A binder for this site on the DUF473 domain-containing protein faces a mixed chemical problem. The target presents a β-strand whose backbone can take hydrogen-bond partners, a neighbouring helix, and a surface where nonpolar and charged side chains lie close together. Every structure and outcome here is computed, and none comes from a binding experiment.

Target sequence: MQLIGLAGISPEVIVELKKGRPRTVEFVSAQNVVSASAVKVGDPVFISSVPQDDLTAGDPGIIATVTASAVTMQRISSAVPGVYHEERERLSVRLQLKIACTSHIKRVLDRGCCKVLLVDVVECSCPRAK

Starting minibinder, 87 residues: SSPEDEDFEKFKEYIEKLMLQLFEIADEKGYGSSVRIEINYPDFEEGDQELEVEFSRELEEDENGNEKSAQVNETATYIADSEGNLQ

Computed backbone of the complex, before any changes:
Amino acid sequence: MQLIGLAGISPEVIVELKKGRPRTVEFVSAQNVVSASAVKVGDPVFISSVPQDDLTAGDPGIIATVTASAVTMQRISSAVPGVYHEERERLSVRLQLKIACTSHIKRVLDRGCCKVLLVDVVECSCPRAK
Amino acid sequence: SSPEDEDFEKFKEYIEKLMLQLFEIADEKGYGSSVRIEINYPDFEEGDQELEVEFSRELEEDENGNEKSAQVNETATYIADSEGNLQ
Repeated sequence: MQLIGLAGISPEVIVELKKGRPRTVEFVSAQNVVSASAVKVGDPVFISSVPQDDLTAGDPGIIATVTASAVTMQRISSAVPGVYHEERERLSVRLQLKIACTSHIKRVLDRGCCKVLLVDVVECSCPRAK
Repeated sequence: SSPEDEDFEKFKEYIEKLMLQLFEIADEKGYGSSVRIEINYPDFEEGDQELEVEFSRELEEDENGNEKSAQVNETATYIADSEGNLQ
């Protein structure tokens, strides 16, 4: 199945997600911000601790469902007396994620250089309740 | 450019345009130079959309490290078009 991927995620975050409770994860890298902003609530996403540039077939990860999303903007002022004053804008995306299954990469479709990270992964085999 | 490159540039332009306008609003509201703005449910569809936006700032400390002021949290709703212009 083709999913947006979020790479380079802390292994500790993945361990917590595997416990099954929903967890909010903040994405701050430019690439993860772009990819995370492209998912909607209810969408599946692939999460891996492998860095984006190192992703390849067979790499492990999880498929998670997005249960909440927010874009966060922060302005931080810095001043060095006698040097100059600087303002920095920081953009991040917060996703609340709940694990659906463990999975692995079949192939990387697009590494997200100036685009979203796209991966083809093994589907979850869990049946839907009806 | 390719359609994928165009989608990335449109998203970046949309977000940057929102940032500038929301920081101007934060200035008008008196949040000063250190402000956090959070947009809930960022569905960047075509057409006008409602954005639920939360403004907050960090608490200030006095010379003894005690908090001088409470953090102000404020929620407002804005309408943005598909290009990121607030109405």

All mutations are in the binder. Each variant is built on, and compared with, the working design, meaning the best one so far.

## Variant 1

What does leucine in place of Ile37, in the binder's first strand, do?

Result: The variant ranks far lower. Ile37 pairs its backbone with target Met73, whereas the leucine variant cannot be placed reliably. Both side chains are nonpolar, so isoleucine's shape or its preference for strands may matter.

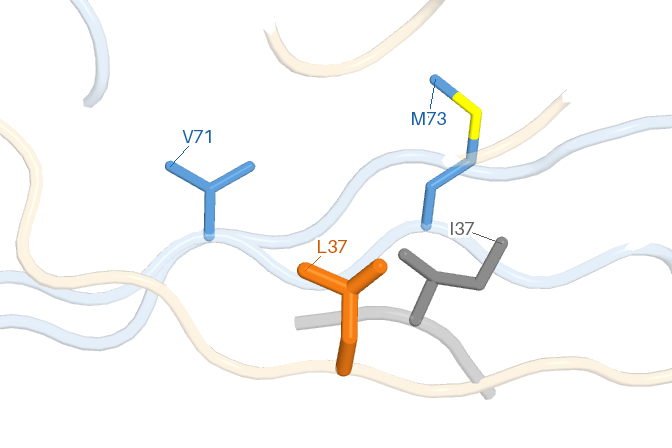
Leucine in place of Ile37 near target Val71 and Met73, with the old side chain gray, the new one orange and target residues blue. Each close-up shows one of several predicted models, with close polar atoms joined by dashes; the text counts only contacts that most of the models share.

## Variant 2

How does the design fare with phenylalanine in place of Glu4 and arginine in place of Ile39?

Result: Predicted binding is greatly reduced, and the pose becomes uncertain. Loop residue Glu4 had a salt bridge to target Lys115, and strand residue Ile39 a backbone bond to target Val71. Either mutation could be responsible.

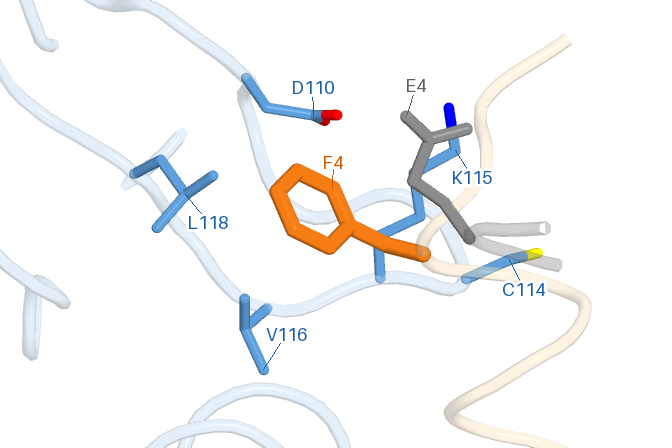
Phenylalanine in place of Glu4, overlaid on the earlier pose near target Cys114, Lys115 and Val116.

## Variant 3

What about serine in place of Glu4 with lysine in place of Phe23?

Result: The pair ranks lower, with no dependable pose. Serine cannot keep the salt bridge to target Lys115, and lysine brings charge where the first helix's Phe23 lay against target Met73, Gln74, Arg75 and Glu89. Their effects cannot be separated.

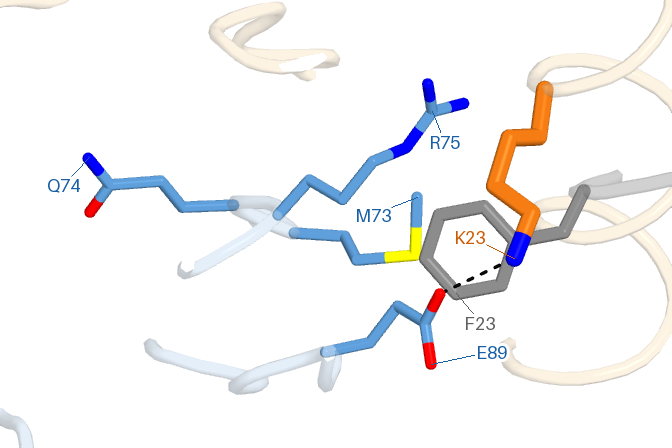
Lysine in place of Phe23, with target Met73, Gln74, Arg75 and Glu89.

## Variant 4

Does leucine in place of Phe8, in the first helix, matter?

Result: Predicted binding is essentially unchanged. Leucine still touches target Val34 and Cys114, suggesting that a smaller nonpolar side chain suffices.

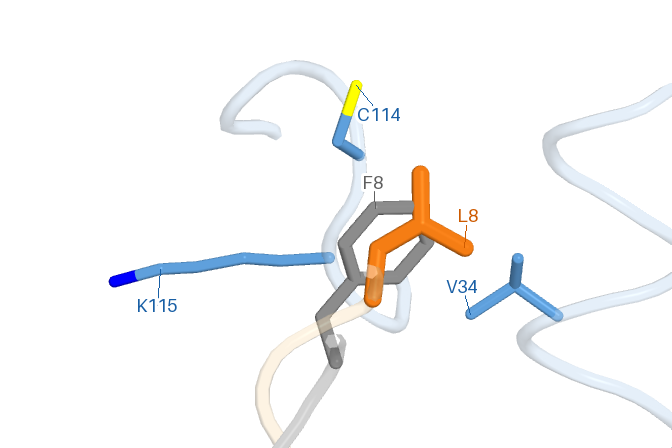
Leucine in place of Phe8, with target Val34, Cys114 and Lys115.

## Variant 5

What follows from glutamate in place of Asp5, in the opening loop?

Result: The ranking holds about level. The longer side chain reaches target Lys115, where aspartate had no lasting contact, but brings no evident benefit.

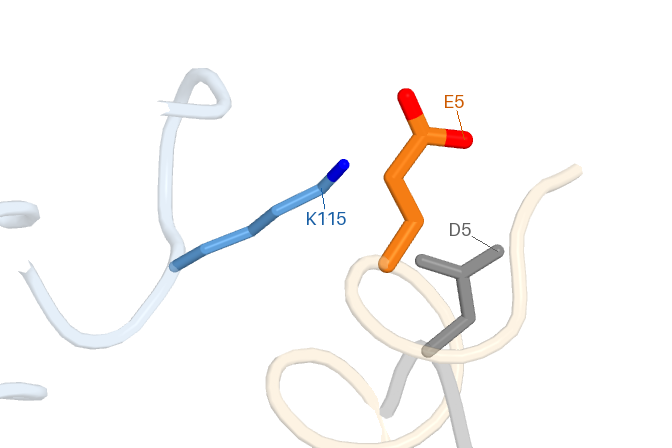
Glutamate in place of Asp5, beside target Lys115.

## Variant 6

How do valine in place of Ile37 and valine in place of Pro42 fare together?

Result: The modelled interface deteriorates sharply, leaving no trustworthy pose. Ile37 paired with target Met73, and loop residue Pro42 rested on target Ser69 and Val71. Valine suits strands, so altered packing or loop shape is a likelier cause, though neither mutation is isolated.

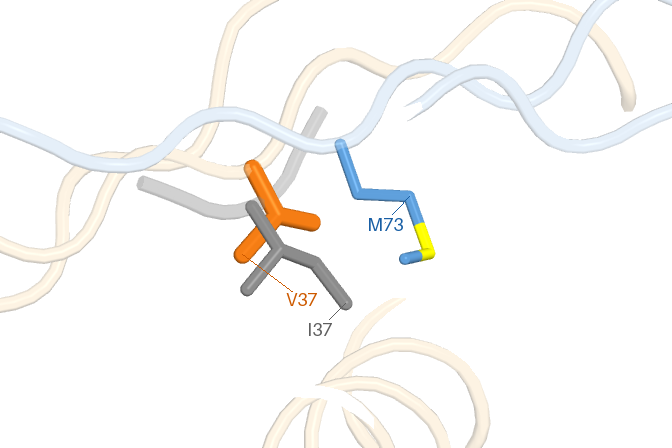
Valine in place of Ile37, beside target Met73.

## Variant 7

What happens with glutamine in place of Ser33 and valine in place of Arg36?

Result: The variant ranks about the same. In the loop, Gln33 bonds to target Ser77, where serine also reached Arg75. In the strand, valine trades contact with target Thr72 for Gln74 and removes a positive charge near target Arg94. Binder Val35 loses its backbone bond to target Arg75, so gains and losses may cancel.

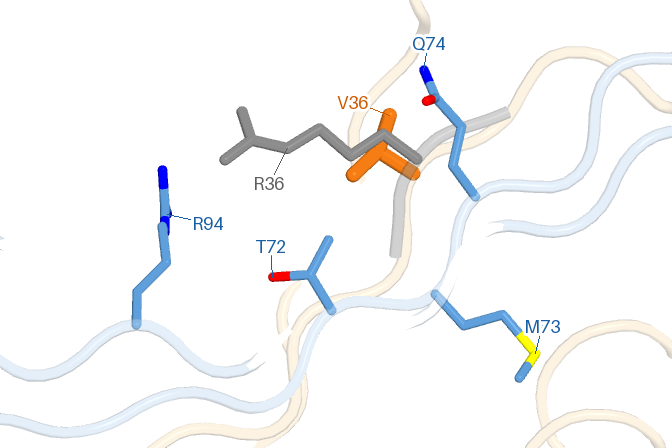
Valine in place of Arg36, with target Thr72, Gln74 and Arg94.

## Variant 8

What does glutamine in place of Ser34, in the first strand, change?

Result: Predicted binding stays much the same. Either side chain only grazes target Arg75 and Ser77. The starting sequence remains the working design.

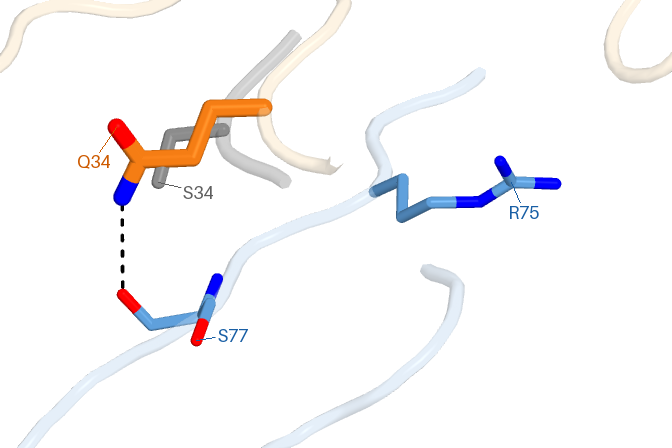
Glutamine in place of Ser34, near target Arg75 and Ser77.

## Variant 9

What comes of leucine in place of Ile15 and asparagine in place of Tyr41?

Result: The modelled interface improves greatly, and both mutations enter the working design. Loop residue Asn41 keeps the backbone pairing with target Ser69, adds a hydrogen bond to that backbone and touches target Val41. In the helix, Leu15 meets target Met73, where isoleucine met Leu91.

The pose also shifts, bringing binder Phe11 onto target Val71 and binder Glu16 into a salt bridge with target Arg75. Asparagine's amide may secure the end of the paired strands, but neither mutation can take sole credit.

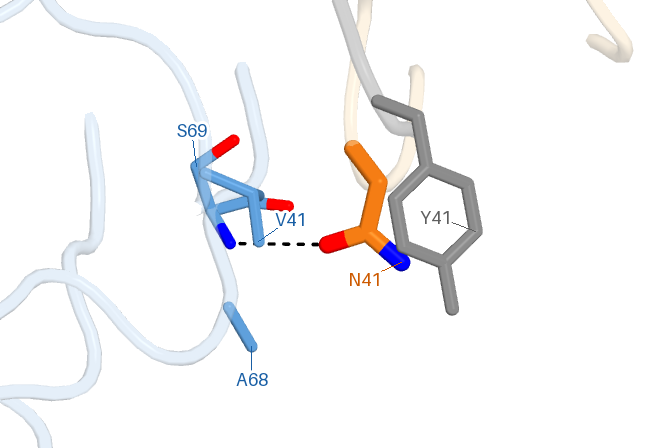
Asparagine in place of Tyr41, with target Val41, Ala68 and Ser69.

## Variant 10

How does isoleucine in place of Glu58, in the second strand, compare?

Result: It ranks higher and is carried forward. Glutamate had no stable partner on the target, while isoleucine settles against target Ile76. Shielding these nonpolar side chains from water plausibly explains the gain.

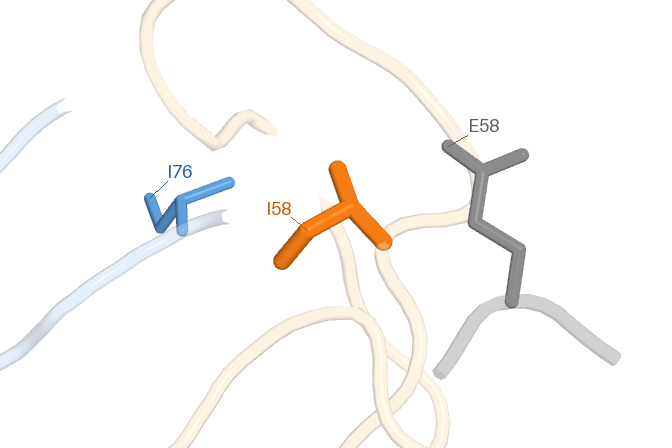
Isoleucine in place of Glu58 beside target Ile76, with the old binder overlaid on the new pose.

## Variant 11

What is the effect of leucine in place of Glu38 with valine in place of Asn41?

Result: The pair is predicted to impair binding severely. Strand residue Glu38 had a hydrogen bond to target Thr72 and a salt bridge to target Arg94, whereas leucine merely touches target Ala70. The new valine contacts target Ser69 and Ala70 without asparagine's hydrogen bonds, and the pose shifts. Lost polar bonds at either position may be responsible.

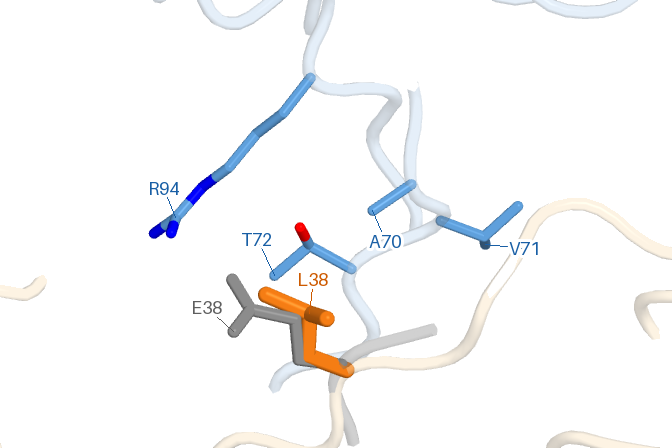
Leucine in place of Glu38, with target Ala70, Thr72 and Arg94.

## Variant 12

What does phenylalanine in place of Glu6, in the opening loop, do?

Result: Predicted binding is improved, and the mutation joins the working design. Glutamate made no persistent contact, but the ring covers target Ser37, Ala38 and Val116. Binder Pro3 and Phe8 also gain contacts with target Ile4 and Val33, respectively. The small serine and alanine probably leave room for a broad nonpolar group.

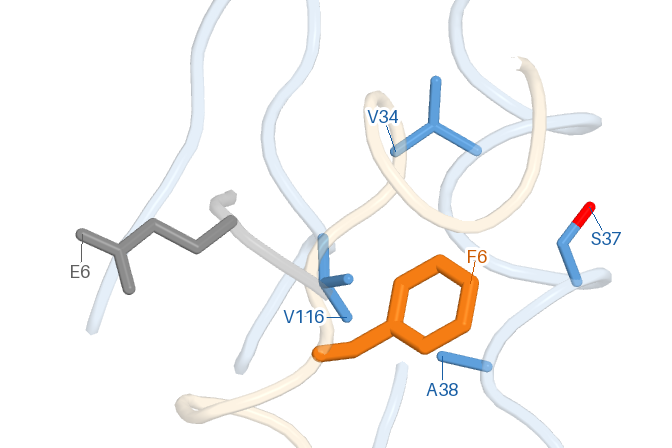
Phenylalanine in place of Glu6 near target Ser37, Ala38 and Val116, with the old binder overlaid on the new pose.

## Variant 13

Does arginine in place of Lys12, in the first helix, make a difference?

Result: The ranking hardly moves. Lysine only brushes target Glu89, and arginine finds no regular target partner.

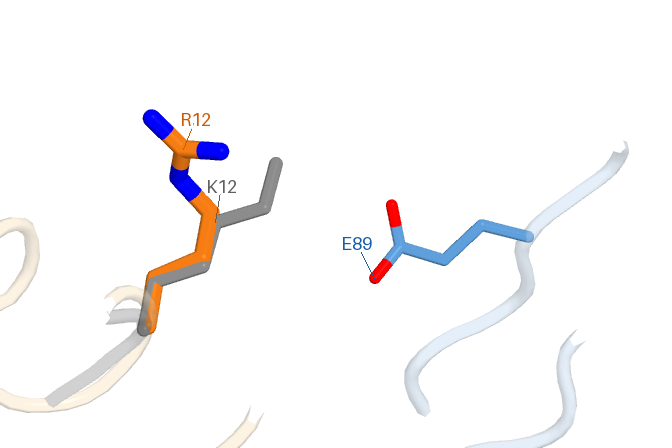
Arginine in place of Lys12, near target Glu89.

## Variant 14

What about reversing a helix charge, with arginine in place of Glu16?

Result: Predicted binding is about the same. Glutamate forms a salt bridge with target Arg75 while lying near the like-charged target Glu89. Arginine swaps those relationships and also touches target Met73. Each charge apparently meets both attraction and repulsion.

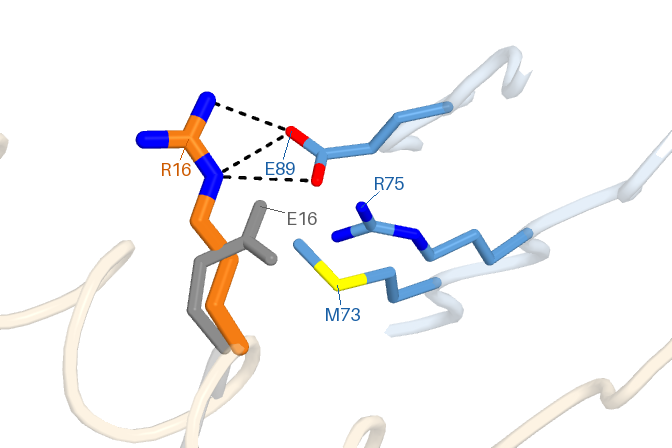
Arginine in place of Glu16, with target Met73, Arg75 and Glu89.

## Variant 15

How does threonine in place of Phe11, in the same helix, fare?

Result: It ranks roughly level. The ring's contacts with target Ser37 and Val71 disappear, but binder Phe44 now meets that valine, which may compensate.

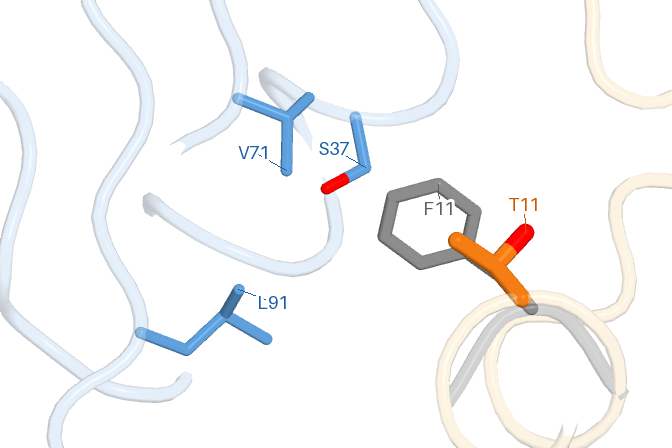
Threonine in place of Phe11, with target Ser37, Val71 and Leu91.

## Variant 16

What follows from asparagine in place of Asp43, in a loop?

Result: The modelled interface is about as good as before. Aspartate scarcely reaches target Lys40 and asparagine makes no sustained contact, so this charge seems to contribute little.

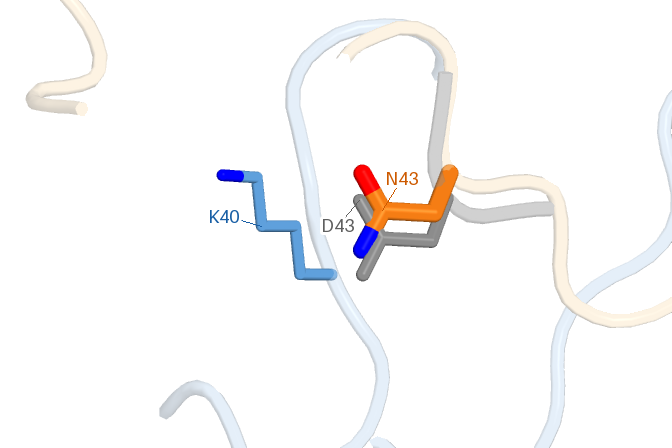
Asparagine in place of Asp43, near target Lys40.

## Variant 17

What happens with histidine in place of Arg36, in the first strand?

Result: Predicted binding is reduced. Histidine still lies against target Thr72 and Gln74 but lacks arginine's hydrogen bond to the latter. Binder Glu38 and Glu67 lose their hydrogen bonds to these residues, and binder Ile58 leaves target Ile76. Valine was tolerated here alongside another mutation in variant 7, so arginine's value may depend on the network present in the later pose.

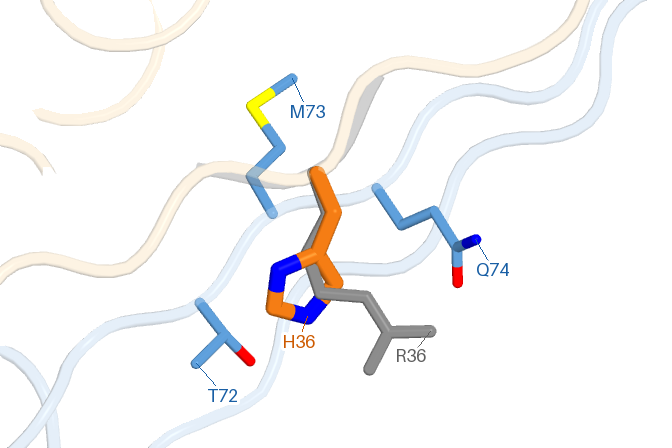
Histidine in place of Arg36, with target Thr72, Met73 and Gln74.

## Variant 18

How do alanine in place of Ser33 and glutamate in place of Asn40 compare with the working design?

Result: The pair ranks about equal to it. Alanine keeps the bond to target Ser77, which runs between backbones and needs no hydroxyl. At strand position 40, either residue only skims target Ser69 and Ala70.

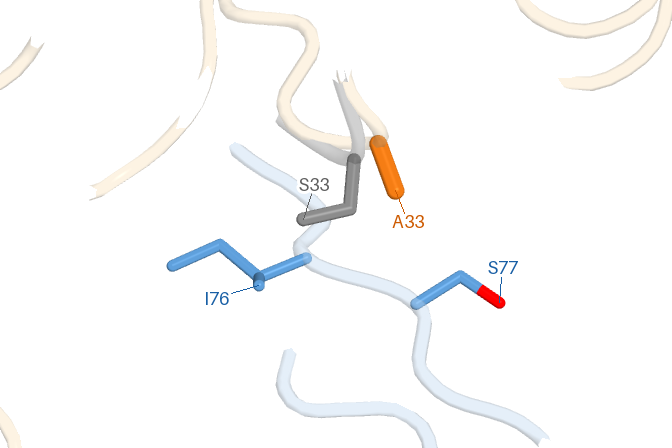
Alanine in place of Ser33, with target Ile76 and Ser77.

## Variant 19

What does aspartate in place of Leu20, in the first helix, do?

Result: Predicted binding is effectively unchanged. Aspartate forms a salt bridge with target Arg75, which leucine hardly reached. The cost of drawing water away from the charges may offset their attraction.

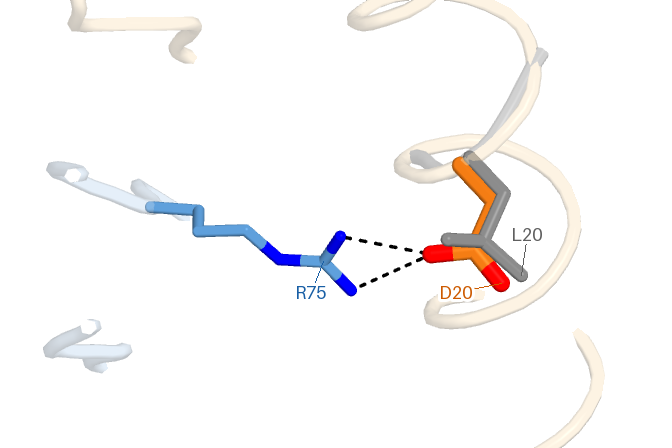
Aspartate in place of Leu20, beside target Arg75.

## The resulting design

The best design is variant 12, which ranks far above the start and has a confidently predicted interface. It carries phenylalanine in place of Glu6, leucine in place of Ile15, asparagine in place of Tyr41 and isoleucine in place of Glu58.

Final sequence: SSPEDFDFEKFKEYLEKLMLQLFEIADEKGYGSSVRIEINNPDFEEGDQELEVEFSRILEEDENGNEKSAQVNETATYIADSEGNLQ

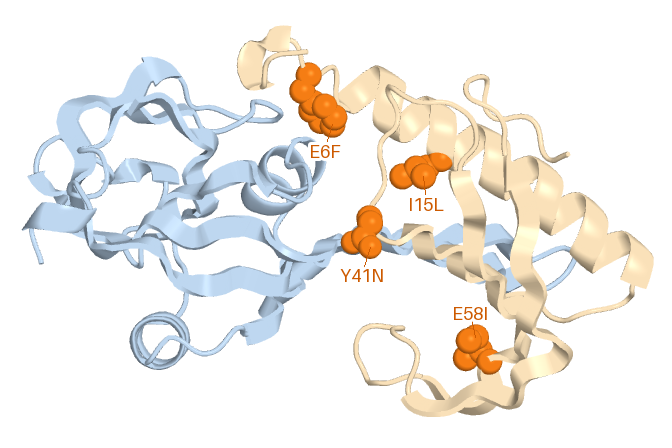
The final complex, with the target pale blue, the binder pale orange and the side chains that differ from the start as orange spheres.

## What the predictions favor

The modelled interface rests on strand pairing: binder residues 33, 35, 37, 39 and 41 bond through their backbones to target Ser77, Arg75, Met73, Val71 and Ser69. Along this stretch, the predictions favor isoleucine at 37 and a long hydrogen-bond donor, arginine, at 36, facing target Gln74. Paired mutations give less direct support to nonpolar Ile39, to acidic Glu38 opposite target Thr72 and Arg94, and to the amide of Asn41 together with Leu15.

Beside the strand, they favor nonpolar side chains on uncovered patches: binder Ile58 against target Ile76, and binder Phe6 over target Ser37, Ala38 and Val116. Binder positions 8 and 11 accept the smaller residues tried, while charge changes at 16, 20 and 43 bring no predicted gain.

The changes to avoid lie mostly in and around the pairing strand. Variants that put charge at 39 or make both 38 and 41 nonpolar rank far lower, and even leucine at 37 is predicted to impair binding severely.